This site poses a mixed chemical problem: a binder must cover exposed hydrophobic side chains while accommodating the amides and acidic glutamates beside them. The target is a carrier domain-containing protein from Gammaproteobacteria, and the binder is a nanobody. All structures and binding effects here are computed, not measured.

Target sequence: MGLDAVEFIISIEKHYSITLPDEDLEGLAVVGNFVVYVANACEMQNGNEIEFEEVYETVKCFLYRDFNIPANEINLKSHFVNDLGMG

Starting nanobody: QVQLVESGGGSVQAGGSLRLSCAASGSTLDDYTVGWFRQAPGKEREGVAALIVLYDYGYYADSVKGRFTVSLDNAKNTVYLQMNSLKPEDTALYYCAARPRKRVFFPNDKYVEYWGQGTQVTVSA

Numbering is sequential along each chain, not by an antibody scheme. Every replacement is made in the binder, on the running best, which is initially the starting nanobody.

## Trial 1

Problem: Val104 in CDR3 rests against target Val36 and Asn40. Might V104G harm binding?

Solution: Yes, binding is predicted to worsen, and no reliable pose emerges. Glycine probably leaves Val36 uncovered and loosens the loop.

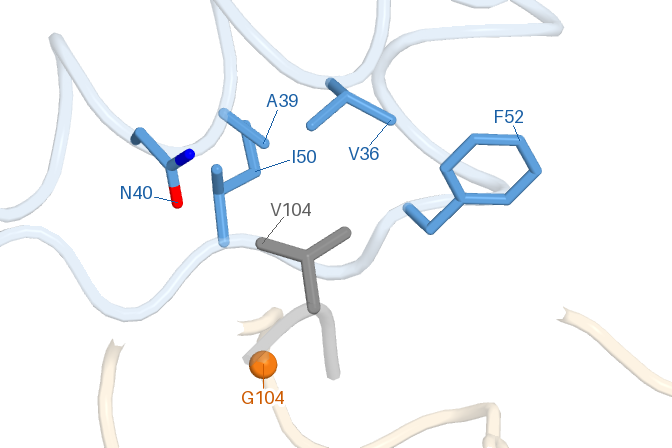
V104G near target Val36 and Asn40, with old side chains gray, new ones orange and target residues blue. Throughout, dashed lines are the polar contacts of just the one model drawn; some don't hold up in repeat predictions, and the text doesn't count them.

## Trial 2

Problem: In CDR2, Tyr55 contacts target Phe52 and Leu76, and Tyr59 contacts Val36. Should Y55M with Y59I bind worse than the running best?

Solution: Yes, it is predicted to, with an uncertain pose. Losing aromatic surface may matter, but neither replacement is tested alone.

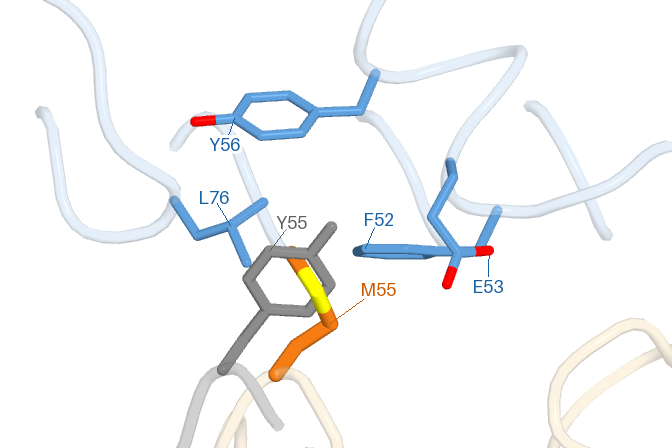
Y55M near target Phe52, Glu53 and Leu76.

## Trial 3

Problem: Tyr111 in CDR3 lies against target Glu49 and hydrogen-bonds to it. What is the verdict on Y111F?

Solution: No real change is predicted. The ring still meets Glu49, so the lost hydrogen bond seems dispensable. The replacement is not kept.

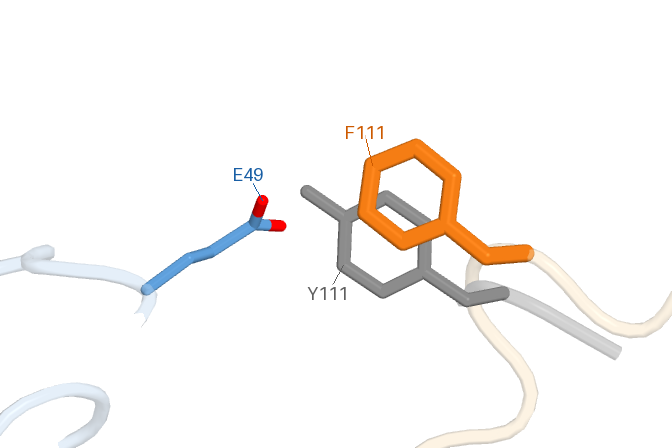
Y111F beside target Glu49.

## Trial 4

Problem: Tyr57 in CDR2 touches target Gly32, Leu76 and Lys77 and hydrogen-bonds to Asn33; Tyr59 touches Val36. Does Y57Q with Y59D improve or spoil binding?

Solution: Neither, by prediction, and the pair is dropped. Gln57 bonds to Asn33 and touches Gly32, Val36 and Phe52, while Asp59 stays on Val36 and bonds to Asn40. These contacts may offset the lost rings and binder Lys102's lost backbone bond to Phe52.

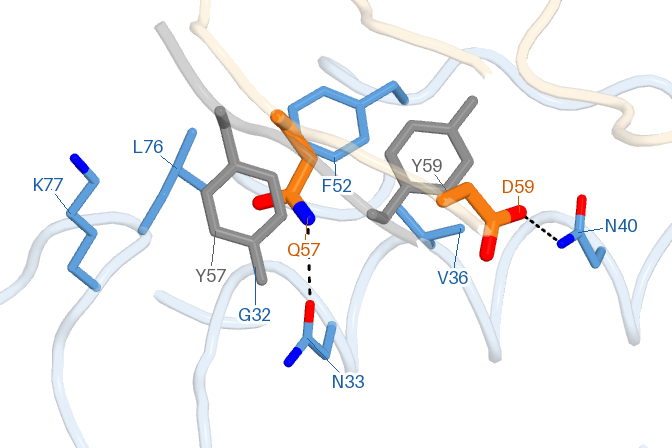
Y57Q and Y59D among target Asn33, Val36, Asn40 and Phe52.

## Trial 5

Problem: Tyr57 bonds to target Asn33, Val104 covers Val36, and Lys102 touches Glu51 and pairs backbones with Phe52. Are Y57Q, K102A and V104M together a gain or a loss?

Solution: A predicted loss, without a dependable pose. Methionine might crowd the space at 104, though no replacement is isolated.

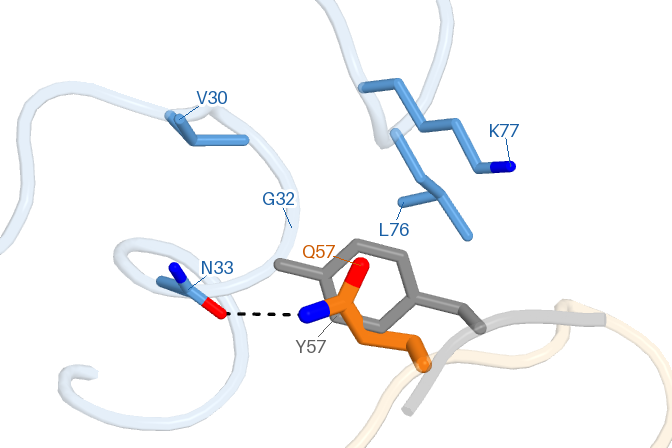
Y57Q near target Gly32, Asn33 and Leu76.

## Trial 6

Problem: Arg101 in CDR3 forms a salt bridge with target Glu53. Is R101G cause for worry?

Solution: No, predicted binding barely moves. Gly101 has no lasting contact, but binder Arg99 picks up target Glu43 and Glu49, perhaps compensating. The running best stands.

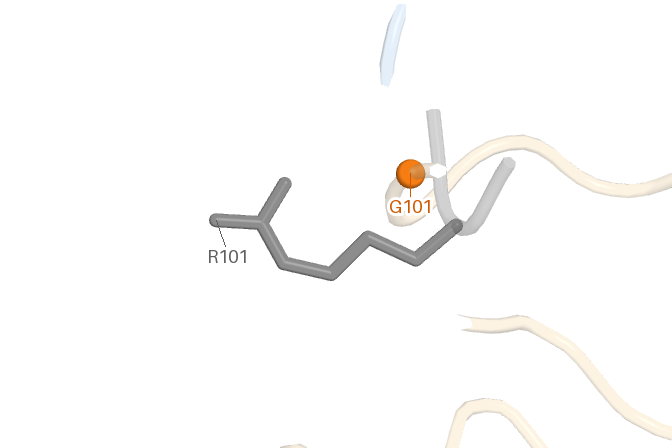
R101G, with no target residue close enough to draw.

## Trial 7

Problem: Ile52 in CDR2 sits against target Phe52, and Tyr57 bonds to Asn33. Should I52R with Y57Q bind worse?

Solution: Yes, the prediction is worse and the pose unresolved. Y57Q was tolerated in trial 4, so suspicion falls, without proof, on placing a charge against Phe52.

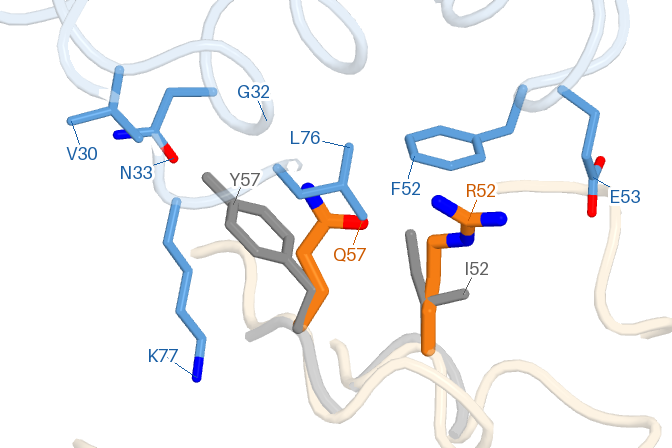
I52R and Y57Q near target Phe52, Asn33 and Leu76.

## Trial 8

Problem: Tyr59 leans on target Val36. What is the verdict on Y59S?

Solution: Unfavorable: weaker predicted binding, with no trustworthy pose. Serine may be too short to cover Val36 or to reach Asn40 as aspartate did.

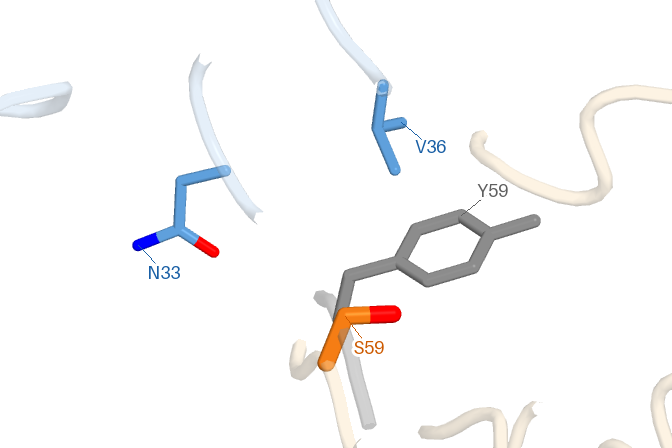
Y59S near target Asn33 and Val36.

## Trial 9

Problem: Tyr57 hydrogen-bonds to the side chain and backbone of target Asn33 and touches Gly32, Leu76 and Lys77. Does Y57F improve or spoil binding?

Solution: It improves predicted binding and becomes the running best. Phe57 gives up those bonds but adds packing against Val30 and Asn33, while binder Asp56 gains a salt bridge and backbone bond to Lys77. The ring probably settles better without a hydroxyl to satisfy.

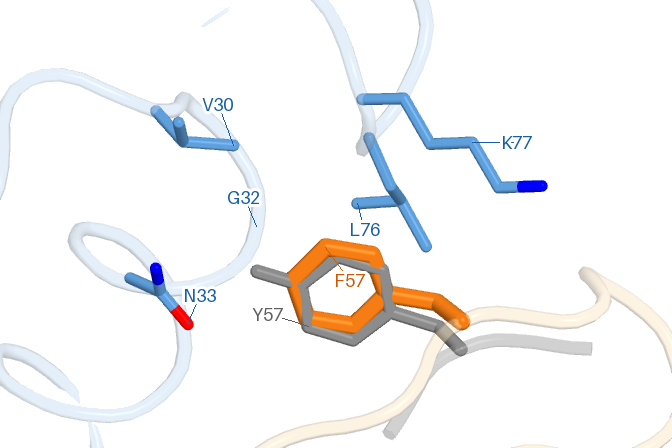
Y57F among target Val30, Gly32, Asn33, Leu76 and Lys77.

## Trial 10

Problem: Gly58 grazes target Asn33, Arg101 pairs with Glu53, and Val104 covers Val36. Are G58L, R101H and V104F a gain or a loss?

Solution: A predicted loss. Leu58 finds no partner, His101 hydrogen-bonds to Glu53, and Phe104 stays on Val36. Binder Phe57 loses Val30 and Lys77, suggesting that added bulk shifts the fit.

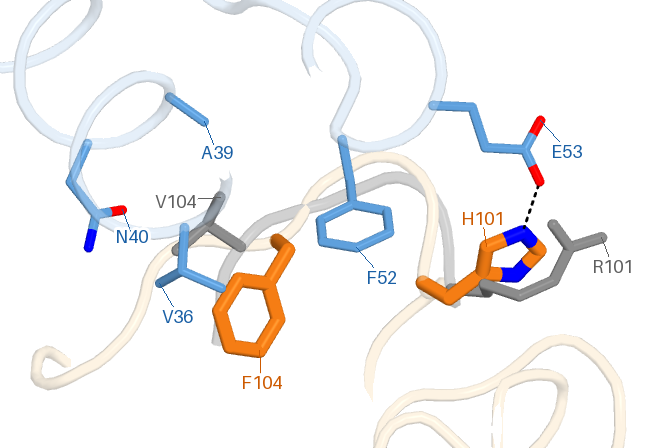
V104F and R101H near target Val36, Phe52 and Glu53.

## Trial 11

Problem: Lys110 in CDR3 makes a salt bridge with target Glu49. Might K110Y damage binding?

Solution: No, predicted binding holds, although Tyr110 makes no stable contact. The bridge may be too exposed to water to contribute much. Lysine stays.

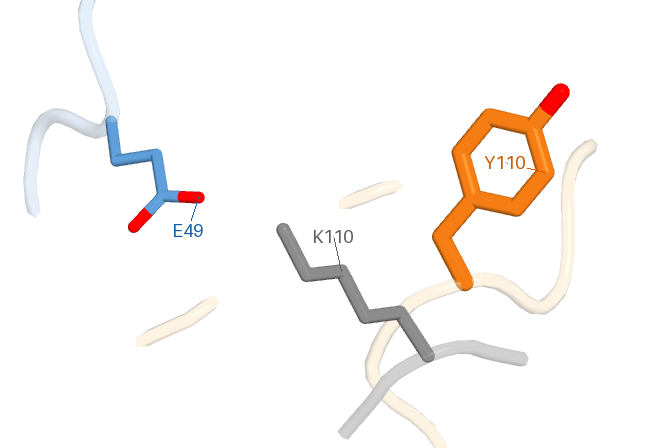
K110Y near target Glu49.

## Trial 12

Problem: Lys102 touches target Glu51 and forms a backbone hydrogen bond with Phe52. Should K102F bind worse?

Solution: No, about the same is predicted, and it is not adopted. Both contacts survive, as is reasonable when the bond needs no particular side chain.

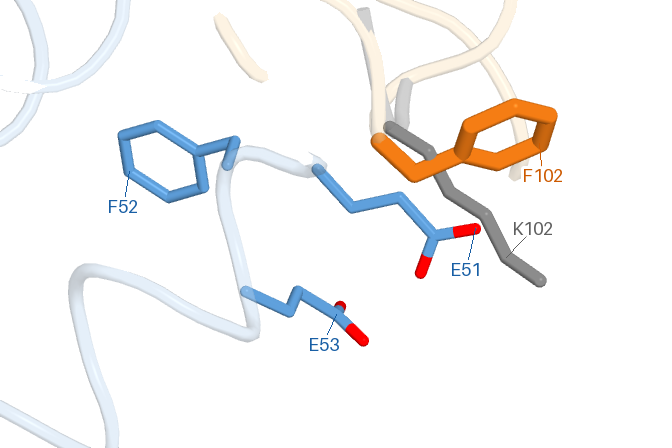
K102F beside target Glu51, Phe52 and Glu53.

## Trial 13

Problem: Val104 covers target Val36, while Phe105 has no regular partner. What is the verdict on V104P with F105Q?

Solution: Favorable: stronger predicted binding, and both are carried forward. Pro104 touches Val36 and Phe52, Gln105 meets Asn40, and binder Tyr111 bonds to Glu43. Proline may stiffen the loop while glutamine suits the polar edge, but their shares are unknown.

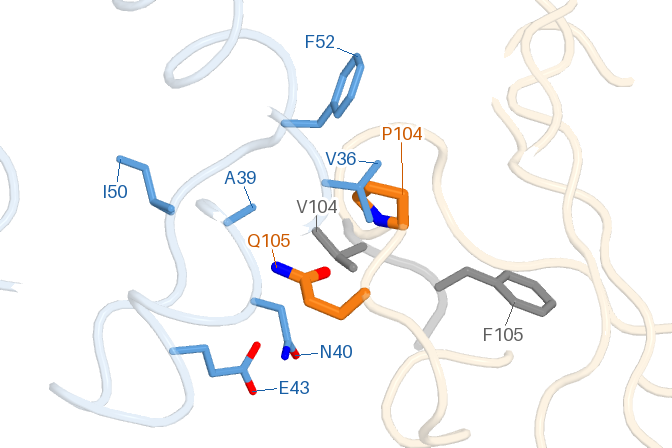
V104P and F105Q near target Val36, Asn40 and Phe52.

## Trial 14

Problem: Tyr55 touches target Phe52 and Leu76 and now hydrogen-bonds to Glu53; Phe106 skims Asn40. Does Y55S with F106Y improve or spoil binding?

Solution: It spoils predicted binding badly. With no credible pose, contacts cannot show which replacement is responsible.

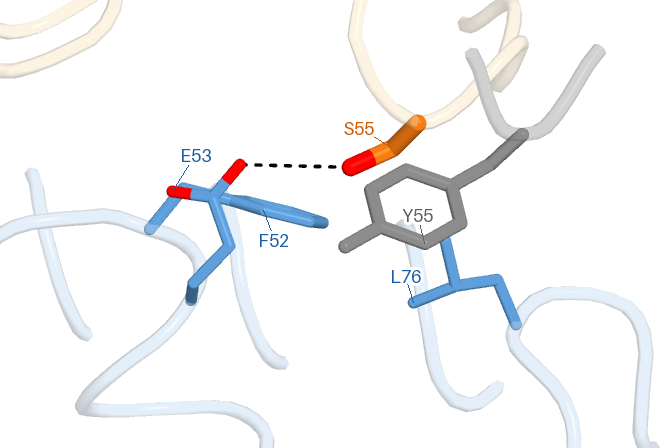
Y55S near target Phe52, Glu53 and Leu76.

## Trial 15

Problem: Leu54 has no steady partner, Tyr55 contacts target Phe52, Glu53 and Leu76, and Tyr59 covers Val36. Are L54K, Y55S and Y59F a gain or a loss?

Solution: A large predicted loss. Lys54 finds no partner, Ser55 only brushes Leu76, and Phe59 keeps Val36. Binder Pro104 loses Val36 and Arg103 loses Glu49, suggesting that the combination unsettles both loops.

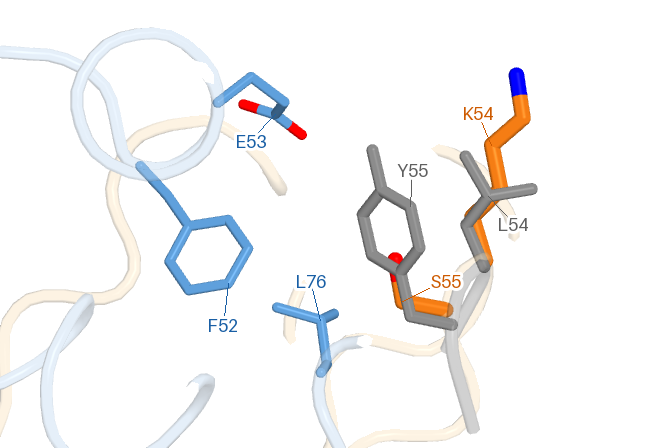
L54K and Y55S near target Phe52, Glu53 and Leu76.

## Trial 16

Problem: Asp56 holds target Lys77 by a salt bridge and backbone bond, and Tyr111 bonds to Glu43. Might D56W with Y111R harm binding?

Solution: Yes, binding is predicted to weaken. Trp56 hardly reaches Lys77. Arg111 pairs with Glu43 and Glu49, but binder Lys110 loses its bridges to both, so the new charge seemingly just displaces another.

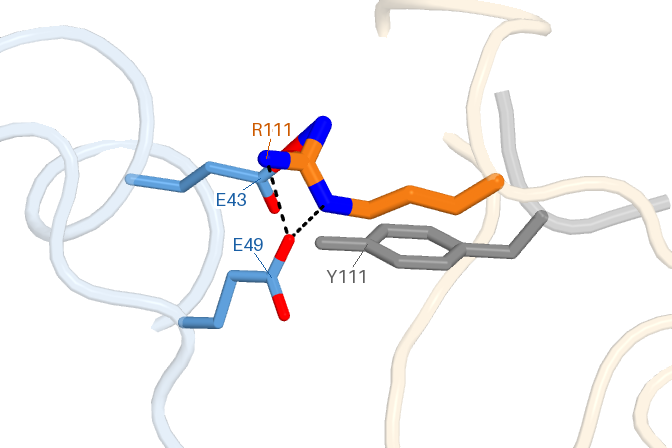
Y111R beside target Glu43 and Glu49.

## Trial 17

Problem: Tyr55 contacts target Phe52, Glu53 and Leu76; Gly58 grazes Asn33; Lys102 bridges to Glu51 and pairs backbones with Phe52. Should Y55S, G58A and K102S together bind worse?

Solution: No, they are predicted to bind far better, and all are kept. Both serines hydrogen-bond to Glu53; Ser55 still touches Phe52, and Ser102 retains the backbone bond. Ala58 has no steady contact. Binder Phe57 trades Val30 for Val36 and Phe52, Leu54 reaches Glu53, and Asp56 releases Lys77. Smaller side chains may allow closer seating, but Y55S also appears in two large losses, so its effect seems to depend on its company.

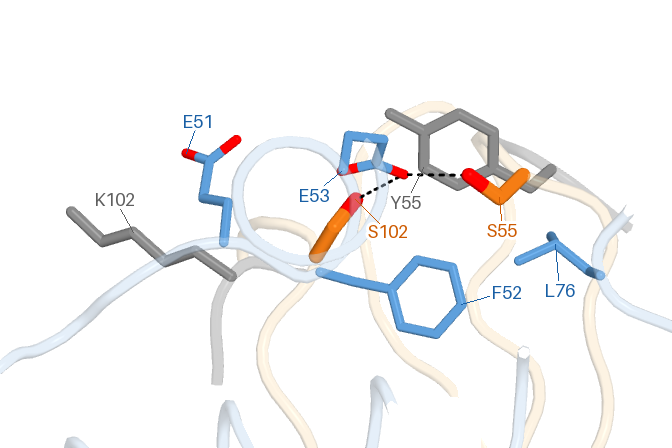
Y55S and K102S near target Glu51, Phe52 and Glu53.

## Trial 18

Problem: Tyr111 rests on target Glu43, and Val112 has no steady partner. What is the verdict on Y111K with V112Y?

Solution: No real change is predicted, and neither is kept. Lys111 swaps packing for a salt bridge to Glu43, apparently an even trade, while Tyr112 finds no partner.

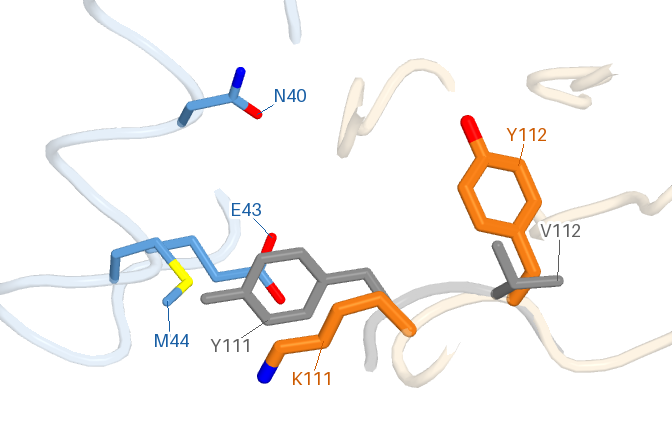
Y111K and V112Y near target Asn40, Glu43 and Met44.

## What the target wants

The best design comes from trial 17 and carries Y55S, Y57F, G58A, K102S, V104P and F105Q. It is predicted to bind far better than the start, with a confidently modelled interface.

Final nanobody: QVQLVESGGGSVQAGGSLRLSCAASGSTLDDYTVGWFRQAPGKEREGVAALIVLSDFAYYADSVKGRFTVSLDNAKNTVYLQMNSLKPEDTALYYCAARPRSRPQFPNDKYVEYWGQGTQVTVSA

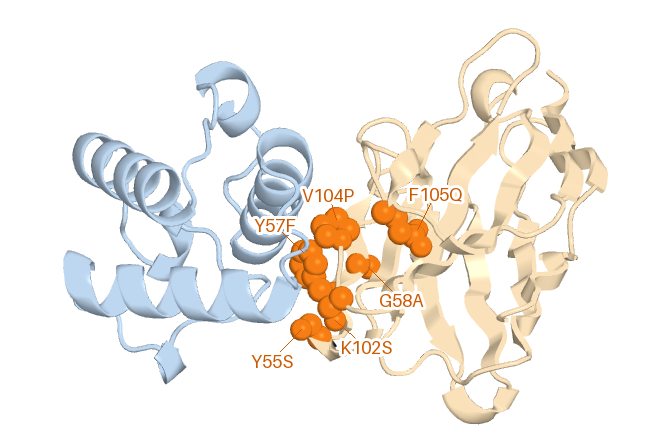
The final complex, target pale blue and binder pale orange, with changed side chains as orange spheres.

The predictions favor nonpolar cover for target Val36, Phe52 and Leu76, supplied by binder Ile52, Phe57, Tyr59 and a compact Pro104. Phenylalanine at 57 is the only gain traced to a single replacement. They also favor a backbone bond from position 102 to target Phe52 and, in combination with Ala58, small hydroxyl side chains at 55 and 102 facing Glu53.

Binder Arg99, Arg101 and Arg103 pair with target Glu43, Glu51 and Glu49, yet individual salt bridges look expendable, and extra positive charge at 111 brings no predicted gain. The predictions argue against glycine at 104 and serine at 59. Less certainly, since these come only in combinations, they disfavor bulk at 104 and arginine at 52.